# Designing a minibinder against a DinB family protein

Target, a DinB family protein from Alphaproteobacteria: MPNPAYCQAMARYNLWQNDNLITAANTLSEAERHKDRGAFFGSIQRTFSHLAWGDTIWFSRFADIQPPDLAIADSAQYLPEWEAYCLRRKDLDRQILAWAKEVPEAWFNGDLSWYSGAIERDVTKPKFLLVMQFFNHQTHHRGQIHAMLTAAGARPGDTDIPFMPESYAVL

Starting binder: GKKKFIEELKEALDYLKKFRDEFIRKMFNFYEKIQKNGDGSSDKEIAKLLAKYAVRIIDKIEDVIDVIEEILKKQ

Modelled complex:
């Protein structure tokens, strides 16, 4: 069952992994980041953009942040510029970590209701399940990005949680 | 003394982390505002250029943070 300790561990892991992927993507040209590689969202850039969009909308449901202006159908166009993605990614990761450090254990004892654009209706689900979705969605799309980066000749860093560097583990 | 030096390093580290976090947030908010509200293509290109340099500044600040943290770890 997700709790504040789970969220803190996963927020630190996400910060580490997102830094790894940005570092690897920085070794590619702009053209290579935008190249259609046949992935679900086509390119590295578009998949990063979708991931940041998804984090923004889900985090807006957990915390007091502005949801994205774009609907899910346009999520891959949320951040079409590399450096803007980097700024947003870094900002999101720090906000998520701050939230994870401050969220009370009691917050997990309830449901969250929201309007889902994806299925066009109101949905109510346990908060712990949505937290699991939030972090799984990140790992899922980082997996897609990792595959595209390695196919392009970039070298993403290690992915295993137990070997997270101490500098991230103590955040 | 040595204790004073360590305190000054910790203060510098704290300042750099706070500055980095605020700088990230402000530069993205500026970029986003111009993309939403800017009608001129030159304004949007300037915002993109500033984002590029902002990322470079953030990377250098993080390098300094890493150096200070390594020094403090050895204490």
């Amino acid at each position: 069952m997700p709790n504040p300790a789970y969220c803190q561990a996963m927020a630190r892991y996400n910060l580490w992994q997102n830094d790894n992927l940005i570092t690897a993507a920085n070794t590619l040209s702009e053209a290579e980041r935008h190249k259609d590689r046949g992935a679900f969202f086509g390119s590295i850039q578009r998949t990063f953009s979708h991931l940041a969009w998804g984090d923004t909308i889900w985090f807006s449901r957990f915390a007091d942040i502005q949801p994205p202006d774009l609907a899910i159908a346009d999520s891959a166009q949320y951040l079409p510029e590399w450096e803007a993605y980097c700024l947003r990614r870094k900002d999101l990761d720090r906000q998520i970590l701050a939230w994870a450090k401050e969220v009370p254990e009691a917050w997990f004892n309830g449901d969250l209701s929201w309007y889902s654009g994806a299925i066009e209706r109101d949905v109510t689900k346990p908060k712990f399940l949505l937290v699991m979705q939030f972090f799984n969605h990140q790992t899922h799309h980082r997996g897609q990005i990792h595959a595209m980066l390695t196919a392009a000749g970039a070298r993403p860093g290690d992915t295993d949680i137990p070997f997270m560097p101490e500098s991230y583990a103590v955040l | 003394g040595k204790k004073k030096f360590i305190e000054e390093l910790k203060e510098a580290l704290d300042y750099l982390k706070k500055f980095r976090d605020e700088f990230i947030r402000k530069m993205f908010n500026f970029y986003e505002k111009i993309q939403k509200n800017g009608d001129g293509s030159s304004d949007k290109e300037i915002a993109k250029l500033l984002a590029k340099y902002a990322v470079r500044i953030i990377d250098k600040i993080e390098d300094v943070i890493d150096v200070i943290e390594e020094i403090l770890k050895k204490q």

All structures and binding changes here are computed predictions, not measurements.

## The helix faces near target Lys90, Asp91 and Arg94

Problem: What happens when the binder takes Arg20 to Val, Arg25 to His, Ser41 to Gly and Ile58 to Leu?

Solution: The mutant is predicted to bind about as well, so the start remains the running best. In helix 1, Val20 removes a like charge beside target Arg94 but gives up packing, while His25 hydrogen-bonds to target Asp91. Binder Glu62 loses its salt bridge to target Lys90. Gains and losses may cancel.

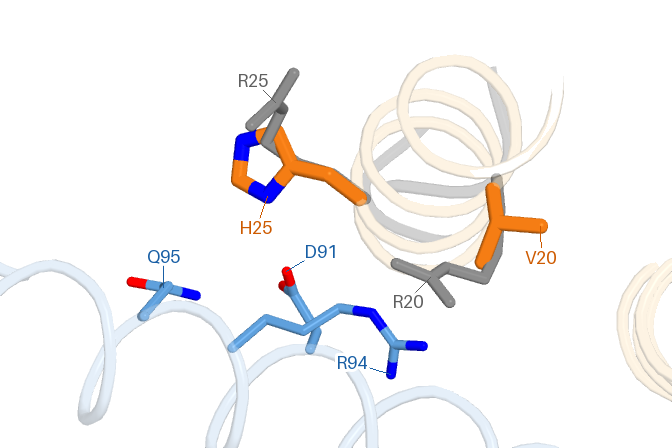
Arg25 to His and Arg20 to Val, with old side chains gray, new ones orange and target Asp91, Arg94 and Gln95 blue. Here and below, any dashes link polar atoms that lie close in one sampled model; the description keeps to bonds found in a majority of the models.

Problem: What about Ile24 to Ala, Met27 to Gln, Asp66 to Glu and Glu69 to Phe?

Solution: This mutant is predicted to bind better and becomes the running best, carrying all four mutations forward. Ala24 keeps only target Asp91 of its three partners, while Gln27 settles against target Leu87. In helix 2, two previously idle positions engage: Glu66 meets target Ser167 and Leu171, and Phe69 meets target Glu166, Ser167 and Val170. Covering this partly hydrophobic patch plausibly helps, though no mutation is isolated.

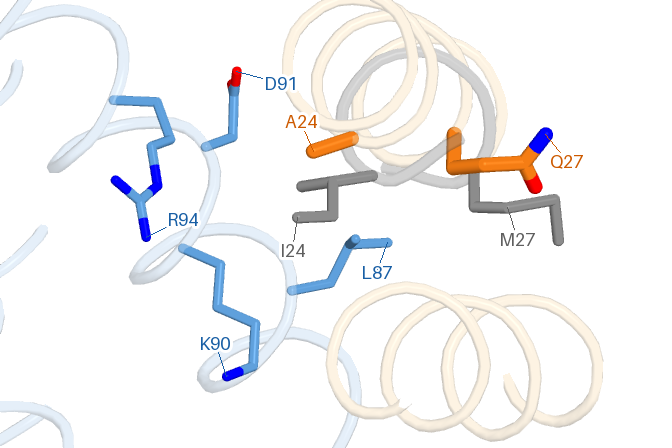
Ile24 to Ala and Met27 to Gln near target Leu87, Lys90, Asp91 and Arg94.

Problem: How do Asp21 to Glu, Lys48 to Gln, Glu62 to Val and Phe69 to Arg fare?

Solution: The mutant is predicted to bind far worse, with no reliable placement. Gln48 and Val62 cannot keep the salt bridges to target Glu81 and Arg94, and the ring at 69 is gone. Any of these could matter.

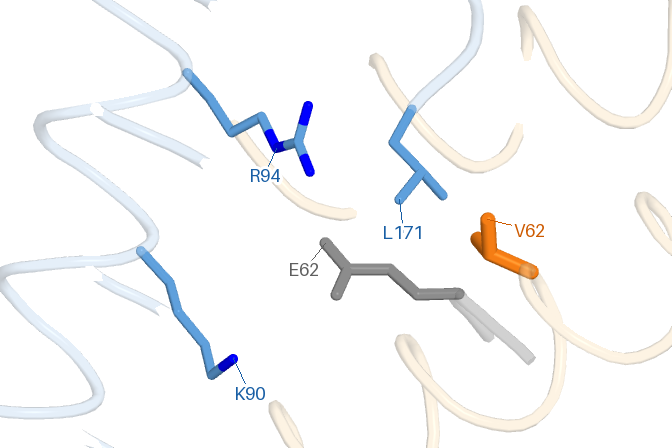
Glu62 to Val, overlaid on the earlier pose, near target Lys90, Arg94 and Leu171.

## Around target Leu87 and Leu171

Problem: What follows from Leu13 to Met, Arg25 to Lys, Phe28 to Tyr and Ala51 to Val?

Solution: It is predicted to bind worse. Arg25 formed a salt bridge with target Asp91 and touched target Gln95, whereas Lys25 only grazes Asp91. Tyr28 keeps the old ring's contacts. Val51 reaches target Leu87, but binder Gln27 and Ala54 lose it, suggesting crowding.

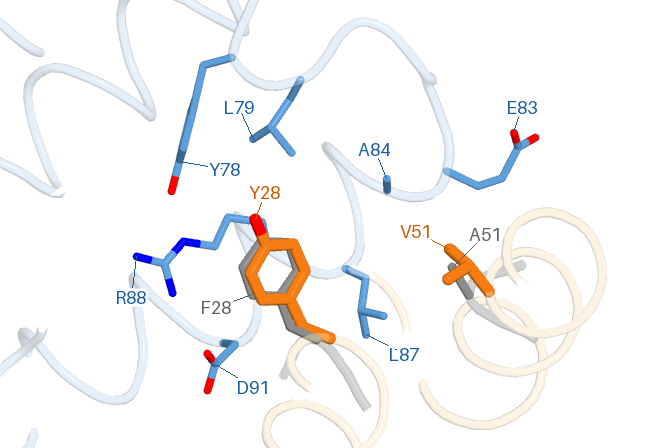
Phe28 to Tyr and Ala51 to Val near target Leu79, Glu83, Ala84, Leu87 and Arg88.

Problem: Where do Arg20 to Gly, Lys36 to Arg, Ile65 to Phe and Glu66 to Asp lead?

Solution: They give a mutant predicted to bind worse. Arg36 preserves the salt bridge to target Asp69, but positions 65 and 66 both let go of target Leu171. Gly20 hardly reaches target Arg94, and glycine may also destabilize the helix.

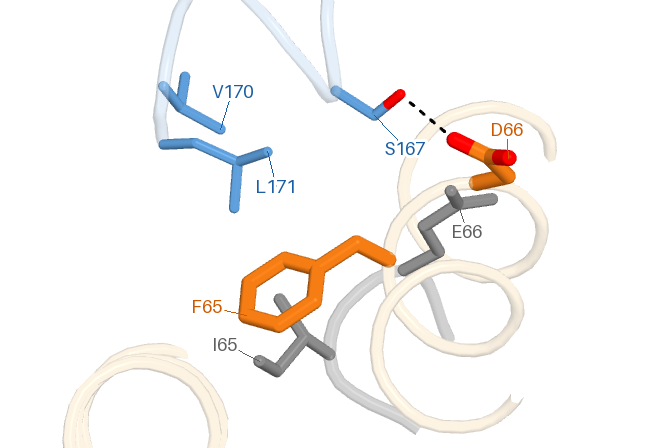
Ile65 to Phe and Glu66 to Asp near target Ser167, Val170 and Leu171.

Problem: What results from Arg20 to Glu, Asp21 to Ala, Arg25 to His and Lys73 to Glu?

Solution: The mutant is predicted to bind worse. Glu20 relieves the like-charge pairing with target Arg94, but His25 keeps a hydrogen bond where Arg25 had a salt bridge to target Asp91. Reversing the charge at 73 also breaks a bridge to target Glu166.

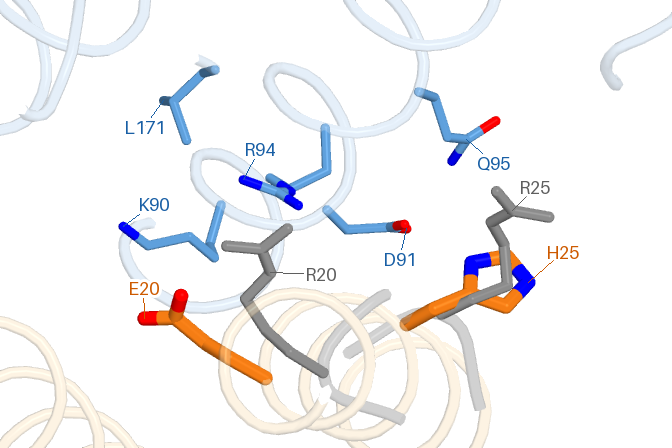
Arg25 to His and Arg20 to Glu near target Lys90, Asp91, Arg94 and Gln95.

Problem: And Arg20 to Glu, Phe28 to Trp, Lys73 to Gln and Lys74 to Ala?

Solution: This combination is predicted to bind worse. Glu20 forms a salt bridge with target Arg94, and Trp28 adds target Asp91 to its partners. However, the bridge from 73 to target Glu166 disappears, and binder Glu62 and Ile65 leave target Leu171. These losses may outweigh the gains.

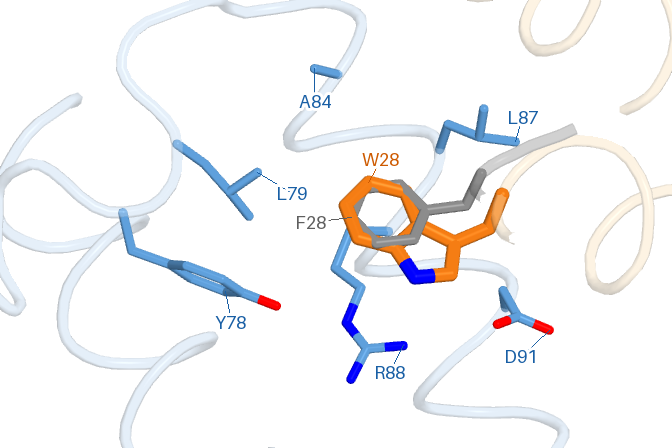
Phe28 to Trp near target Leu79, Leu87, Arg88 and Asp91.

Problem: What do Arg25 to Phe, Lys48 to Leu, Asp59 to Tyr and Ile65 to Val do?

Solution: The mutant is predicted to bind far worse. Positions 25, 48 and 59 still touch target Asp91, Glu81 and Lys90 respectively, but without their salt bridges. Uncharged side chains seem poor substitutes against these charged partners. The shorter Val65 also loses target Leu171.

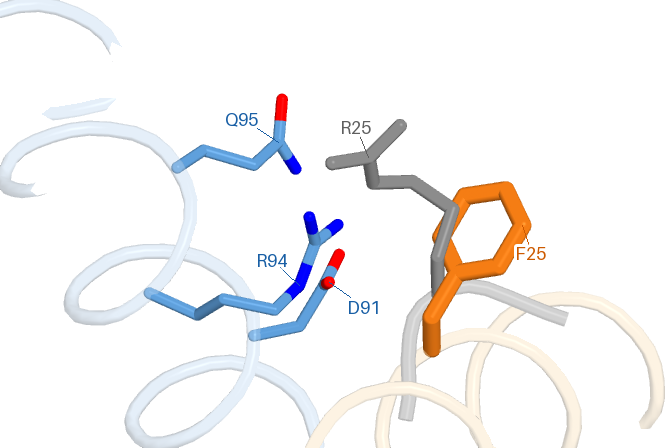
Arg25 to Phe near target Asp91, Arg94 and Gln95.

## Around target Leu79, Ala84 and Val170

Problem: What comes of Ala24 to Trp, Phe28 to Gln, Tyr31 to Leu and Asp59 to Glu?

Solution: It is predicted to bind far worse, and its position is uncertain. Trp24 may be too bulky beside target Asp91, while Gln28 removes the ring that lay against target Leu79, Leu87 and Arg88.

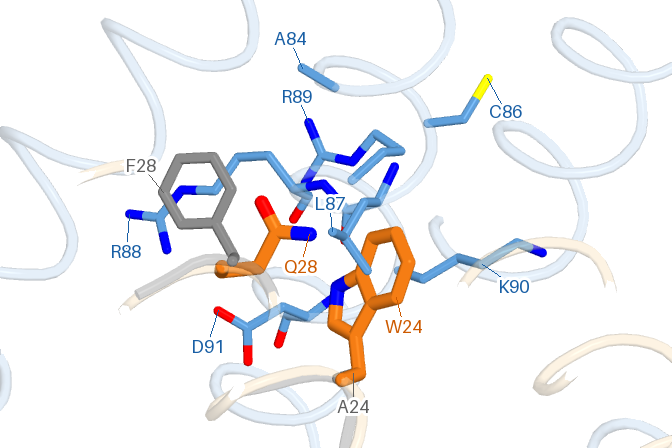
Phe28 to Gln and Ala24 to Trp, overlaid on the earlier pose, near target Leu87, Arg88 and Asp91.

Problem: How about Asp21 to Ala, Lys36 to Ser, Ala51 to Leu and Lys52 to Arg?

Solution: With no dependable docking, this mutant is predicted to bind far worse. Ser36 cannot retain the salt bridge to target Asp69, and Leu51 may overfill the space beside target Glu83, Ala84 and Leu87.

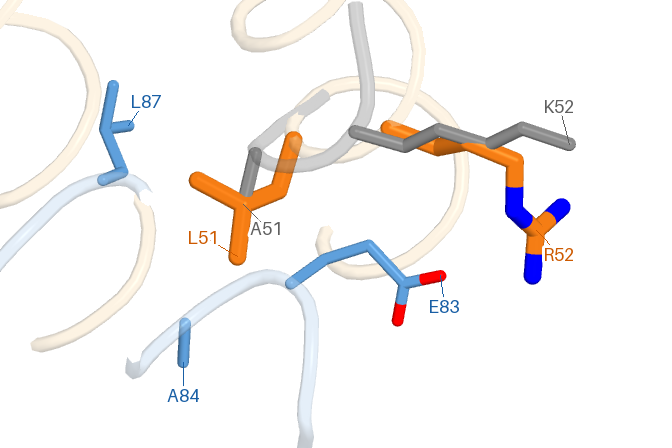
Ala51 to Leu and Lys52 to Arg near target Glu83, Ala84 and Leu87.

Problem: What is the effect of Arg25 to Lys, Phe28 to Trp, Val55 to Lys and Phe69 to Glu?

Solution: The mutant is predicted to bind far worse and cannot be placed reliably. Val55 lay against target Cys86 and Leu87, where a charge is probably unwelcome. Glu69 replaces a ring with an acid near target Glu166.

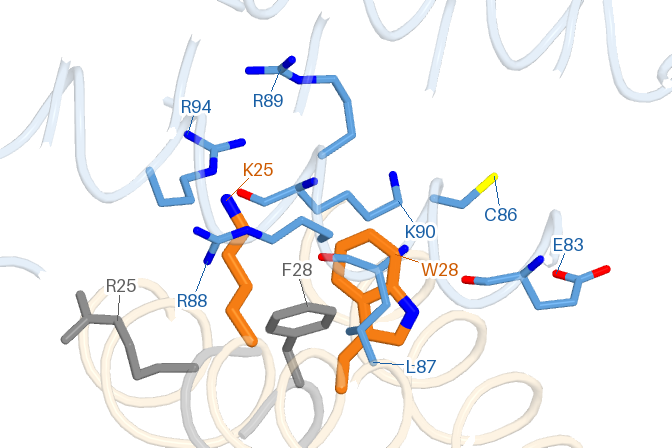
Phe28 to Trp and Arg25 to Lys, overlaid on the earlier pose, near target Leu87, Arg88 and Lys90.

Problem: What if the mutations are Asp21 to Glu, Phe28 to Leu, Tyr31 to Pro and Glu66 to Asp?

Solution: The result is predicted to bind far worse, without a trustworthy arrangement. Proline may disrupt helix 1 where Tyr31 met target Ala84, and Leu28 offers less surface than the ring did.

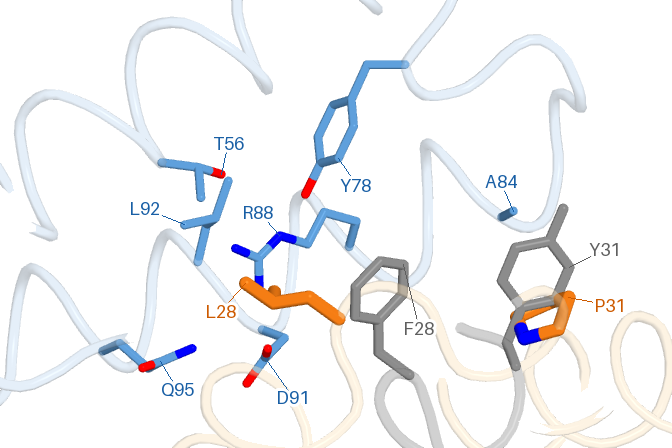
Phe28 to Leu and Tyr31 to Pro, overlaid on the earlier pose, near target Tyr78, Ala84 and Arg88.

Problem: How does the binder respond to Arg25 to Asn, Phe28 to Pro, Tyr31 to Phe and Phe69 to Trp?

Solution: It is predicted to bind far worse, with its placement unresolved. Pro28 is a likely cause, removing the ring from target Leu79 and Leu87 while straining the helix. Asn25 also cannot form the salt bridge to target Asp91.

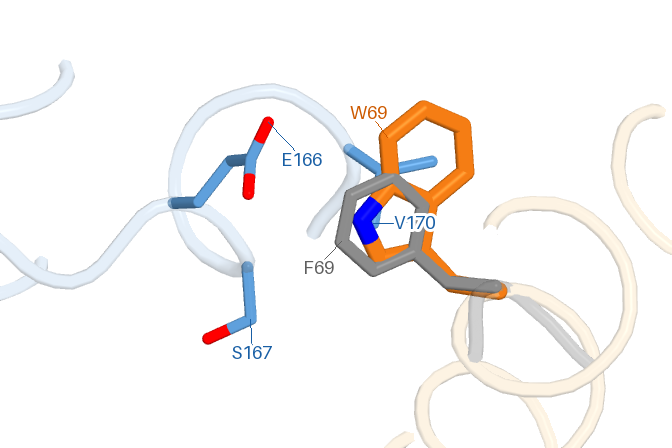
Phe69 to Trp, overlaid on the earlier pose, near target Glu166, Ser167 and Val170.

Problem: What happens with Ala24 to Leu, Tyr31 to Asp, Lys52 to Arg and Phe69 to Trp?

Solution: This mutant is predicted to bind far worse. Asp31 nearly loses target Ala84, and binder Val55 leaves target Cys86. Yet Leu24 gains packing, Arg52 forms a salt bridge with target Glu83, and Trp69 keeps the old partners. The contacts do not fully explain so large a drop.

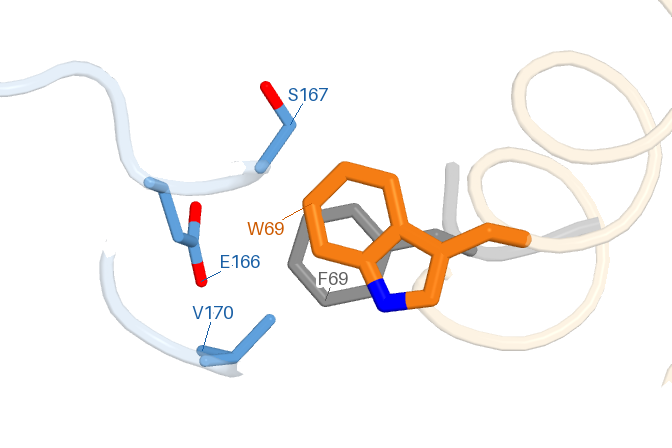
Phe69 to Trp near target Glu166, Ser167 and Val170.

## Across both binder helices

Problem: What about Lys17 to Ile, Phe28 to Trp, Glu62 to Asp and Glu70 to Lys?

Solution: The mutant is predicted to bind better, and all four mutations pass into the new running best. Ile17 trades a hydrogen bond to the backbone of target Val170 for hydrophobic contact with target Leu171. Trp28 exchanges target Leu87 for Asp91. Asp62 keeps the salt bridge to target Arg94 without sitting close to the like-charged target Asp19, and binder Asp21 bridges to Arg94 too. Lys70 makes no lasting contact. Trp28 also appeared in poorer mutants, so it cannot take the credit alone.

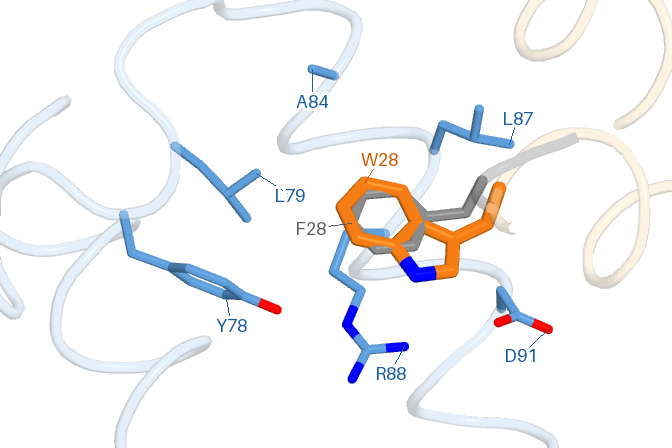
Phe28 to Trp near target Leu79, Leu87, Arg88 and Asp91.

Problem: What follows from Arg20 to Gln, Arg25 to Asn, Lys48 to Met and Phe69 to Lys?

Solution: It is predicted to bind worse than the running best. Gln20 and Asn25 hydrogen-bond to target Arg94 and Asp91, but the salt bridges from 25 to target Asp91 and from 48 to target Glu81 vanish. Binder Ile17 also loses target Leu171. The polar replacements apparently do not compensate.

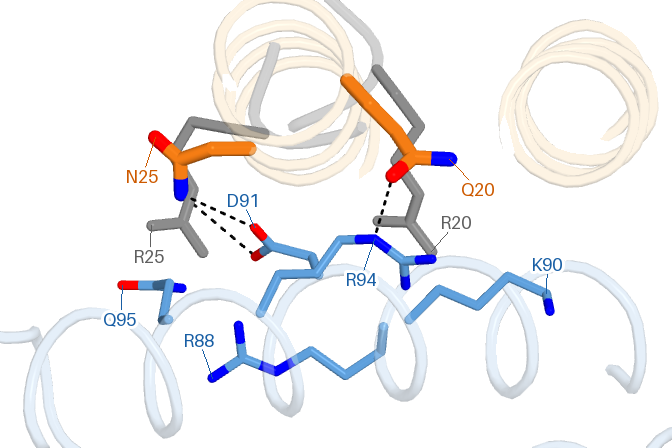
Arg25 to Asn and Arg20 to Gln near target Lys90, Asp91, Arg94 and Gln95.

Problem: How do Leu13 to Gln, Lys36 to Val, Ala51 to Asp and Asp62 to Thr fare?

Solution: The mutant is predicted to bind far worse, with no credible placement. Val36 and Thr62 cannot keep the salt bridges to target Asp69 and Arg94, and Asp51 may be repelled by target Glu83.

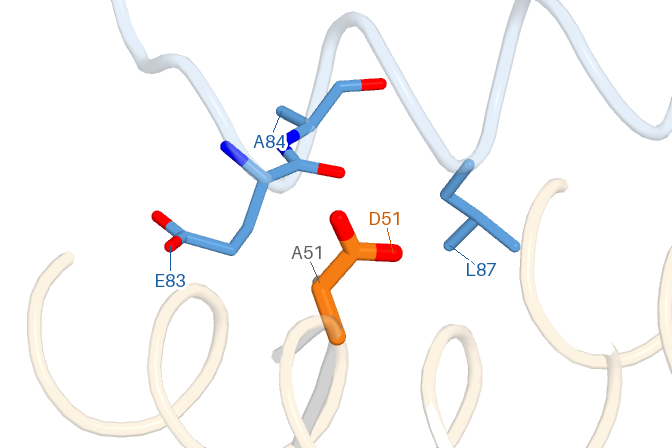
Ala51 to Asp, overlaid on the earlier pose, near target Glu83, Ala84 and Leu87.

## What this target wants

The best design overall combines the mutations at 24, 27, 66 and 69 with those at 17, 28, 62 and 70. It is predicted to bind far better than the start, with a confidently modelled interface.

Final binder: GKKKFIEELKEALDYLIKFRDEFARKQWNFYEKIQKNGDGSSDKEIAKLLAKYAVRIIDKIDDVIEVIFKILKKQ

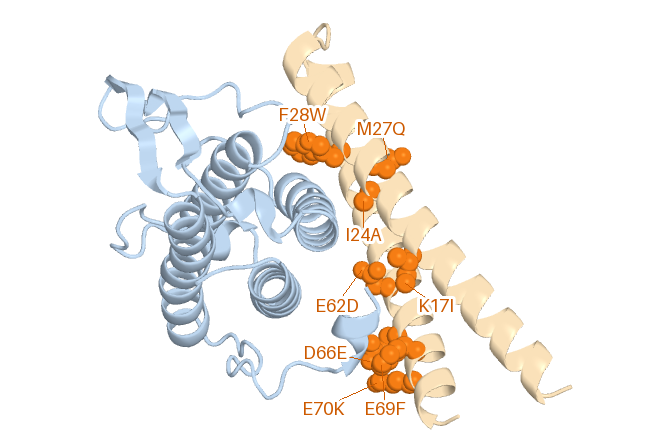
The final complex, with the target pale blue, the binder pale orange and side chains that differ from the start as orange spheres.

Because mutations came in groups, advice on single positions is inference. The predictions favor an aromatic ring at binder 28 against target Leu79 and Arg88, Tyr31 against target Ala84, and Val55 against target Cys86 and Leu87, with small residues at 24 and 51. Binder Ile17 and Phe69 supply hydrophobic cover for target Leu171 and Val170.

They also favor matched charges: binder Arg25, Lys36, Lys48 and Lys73 facing target Asp91, Asp69, Glu81 and Glu166, and binder acids at 21, 59 and 62 facing target Lys90 and Arg94. They disfavor removing these salt bridges, adding bulk at 24 or 51, placing charges at 55 or 69, and putting proline in helix 1.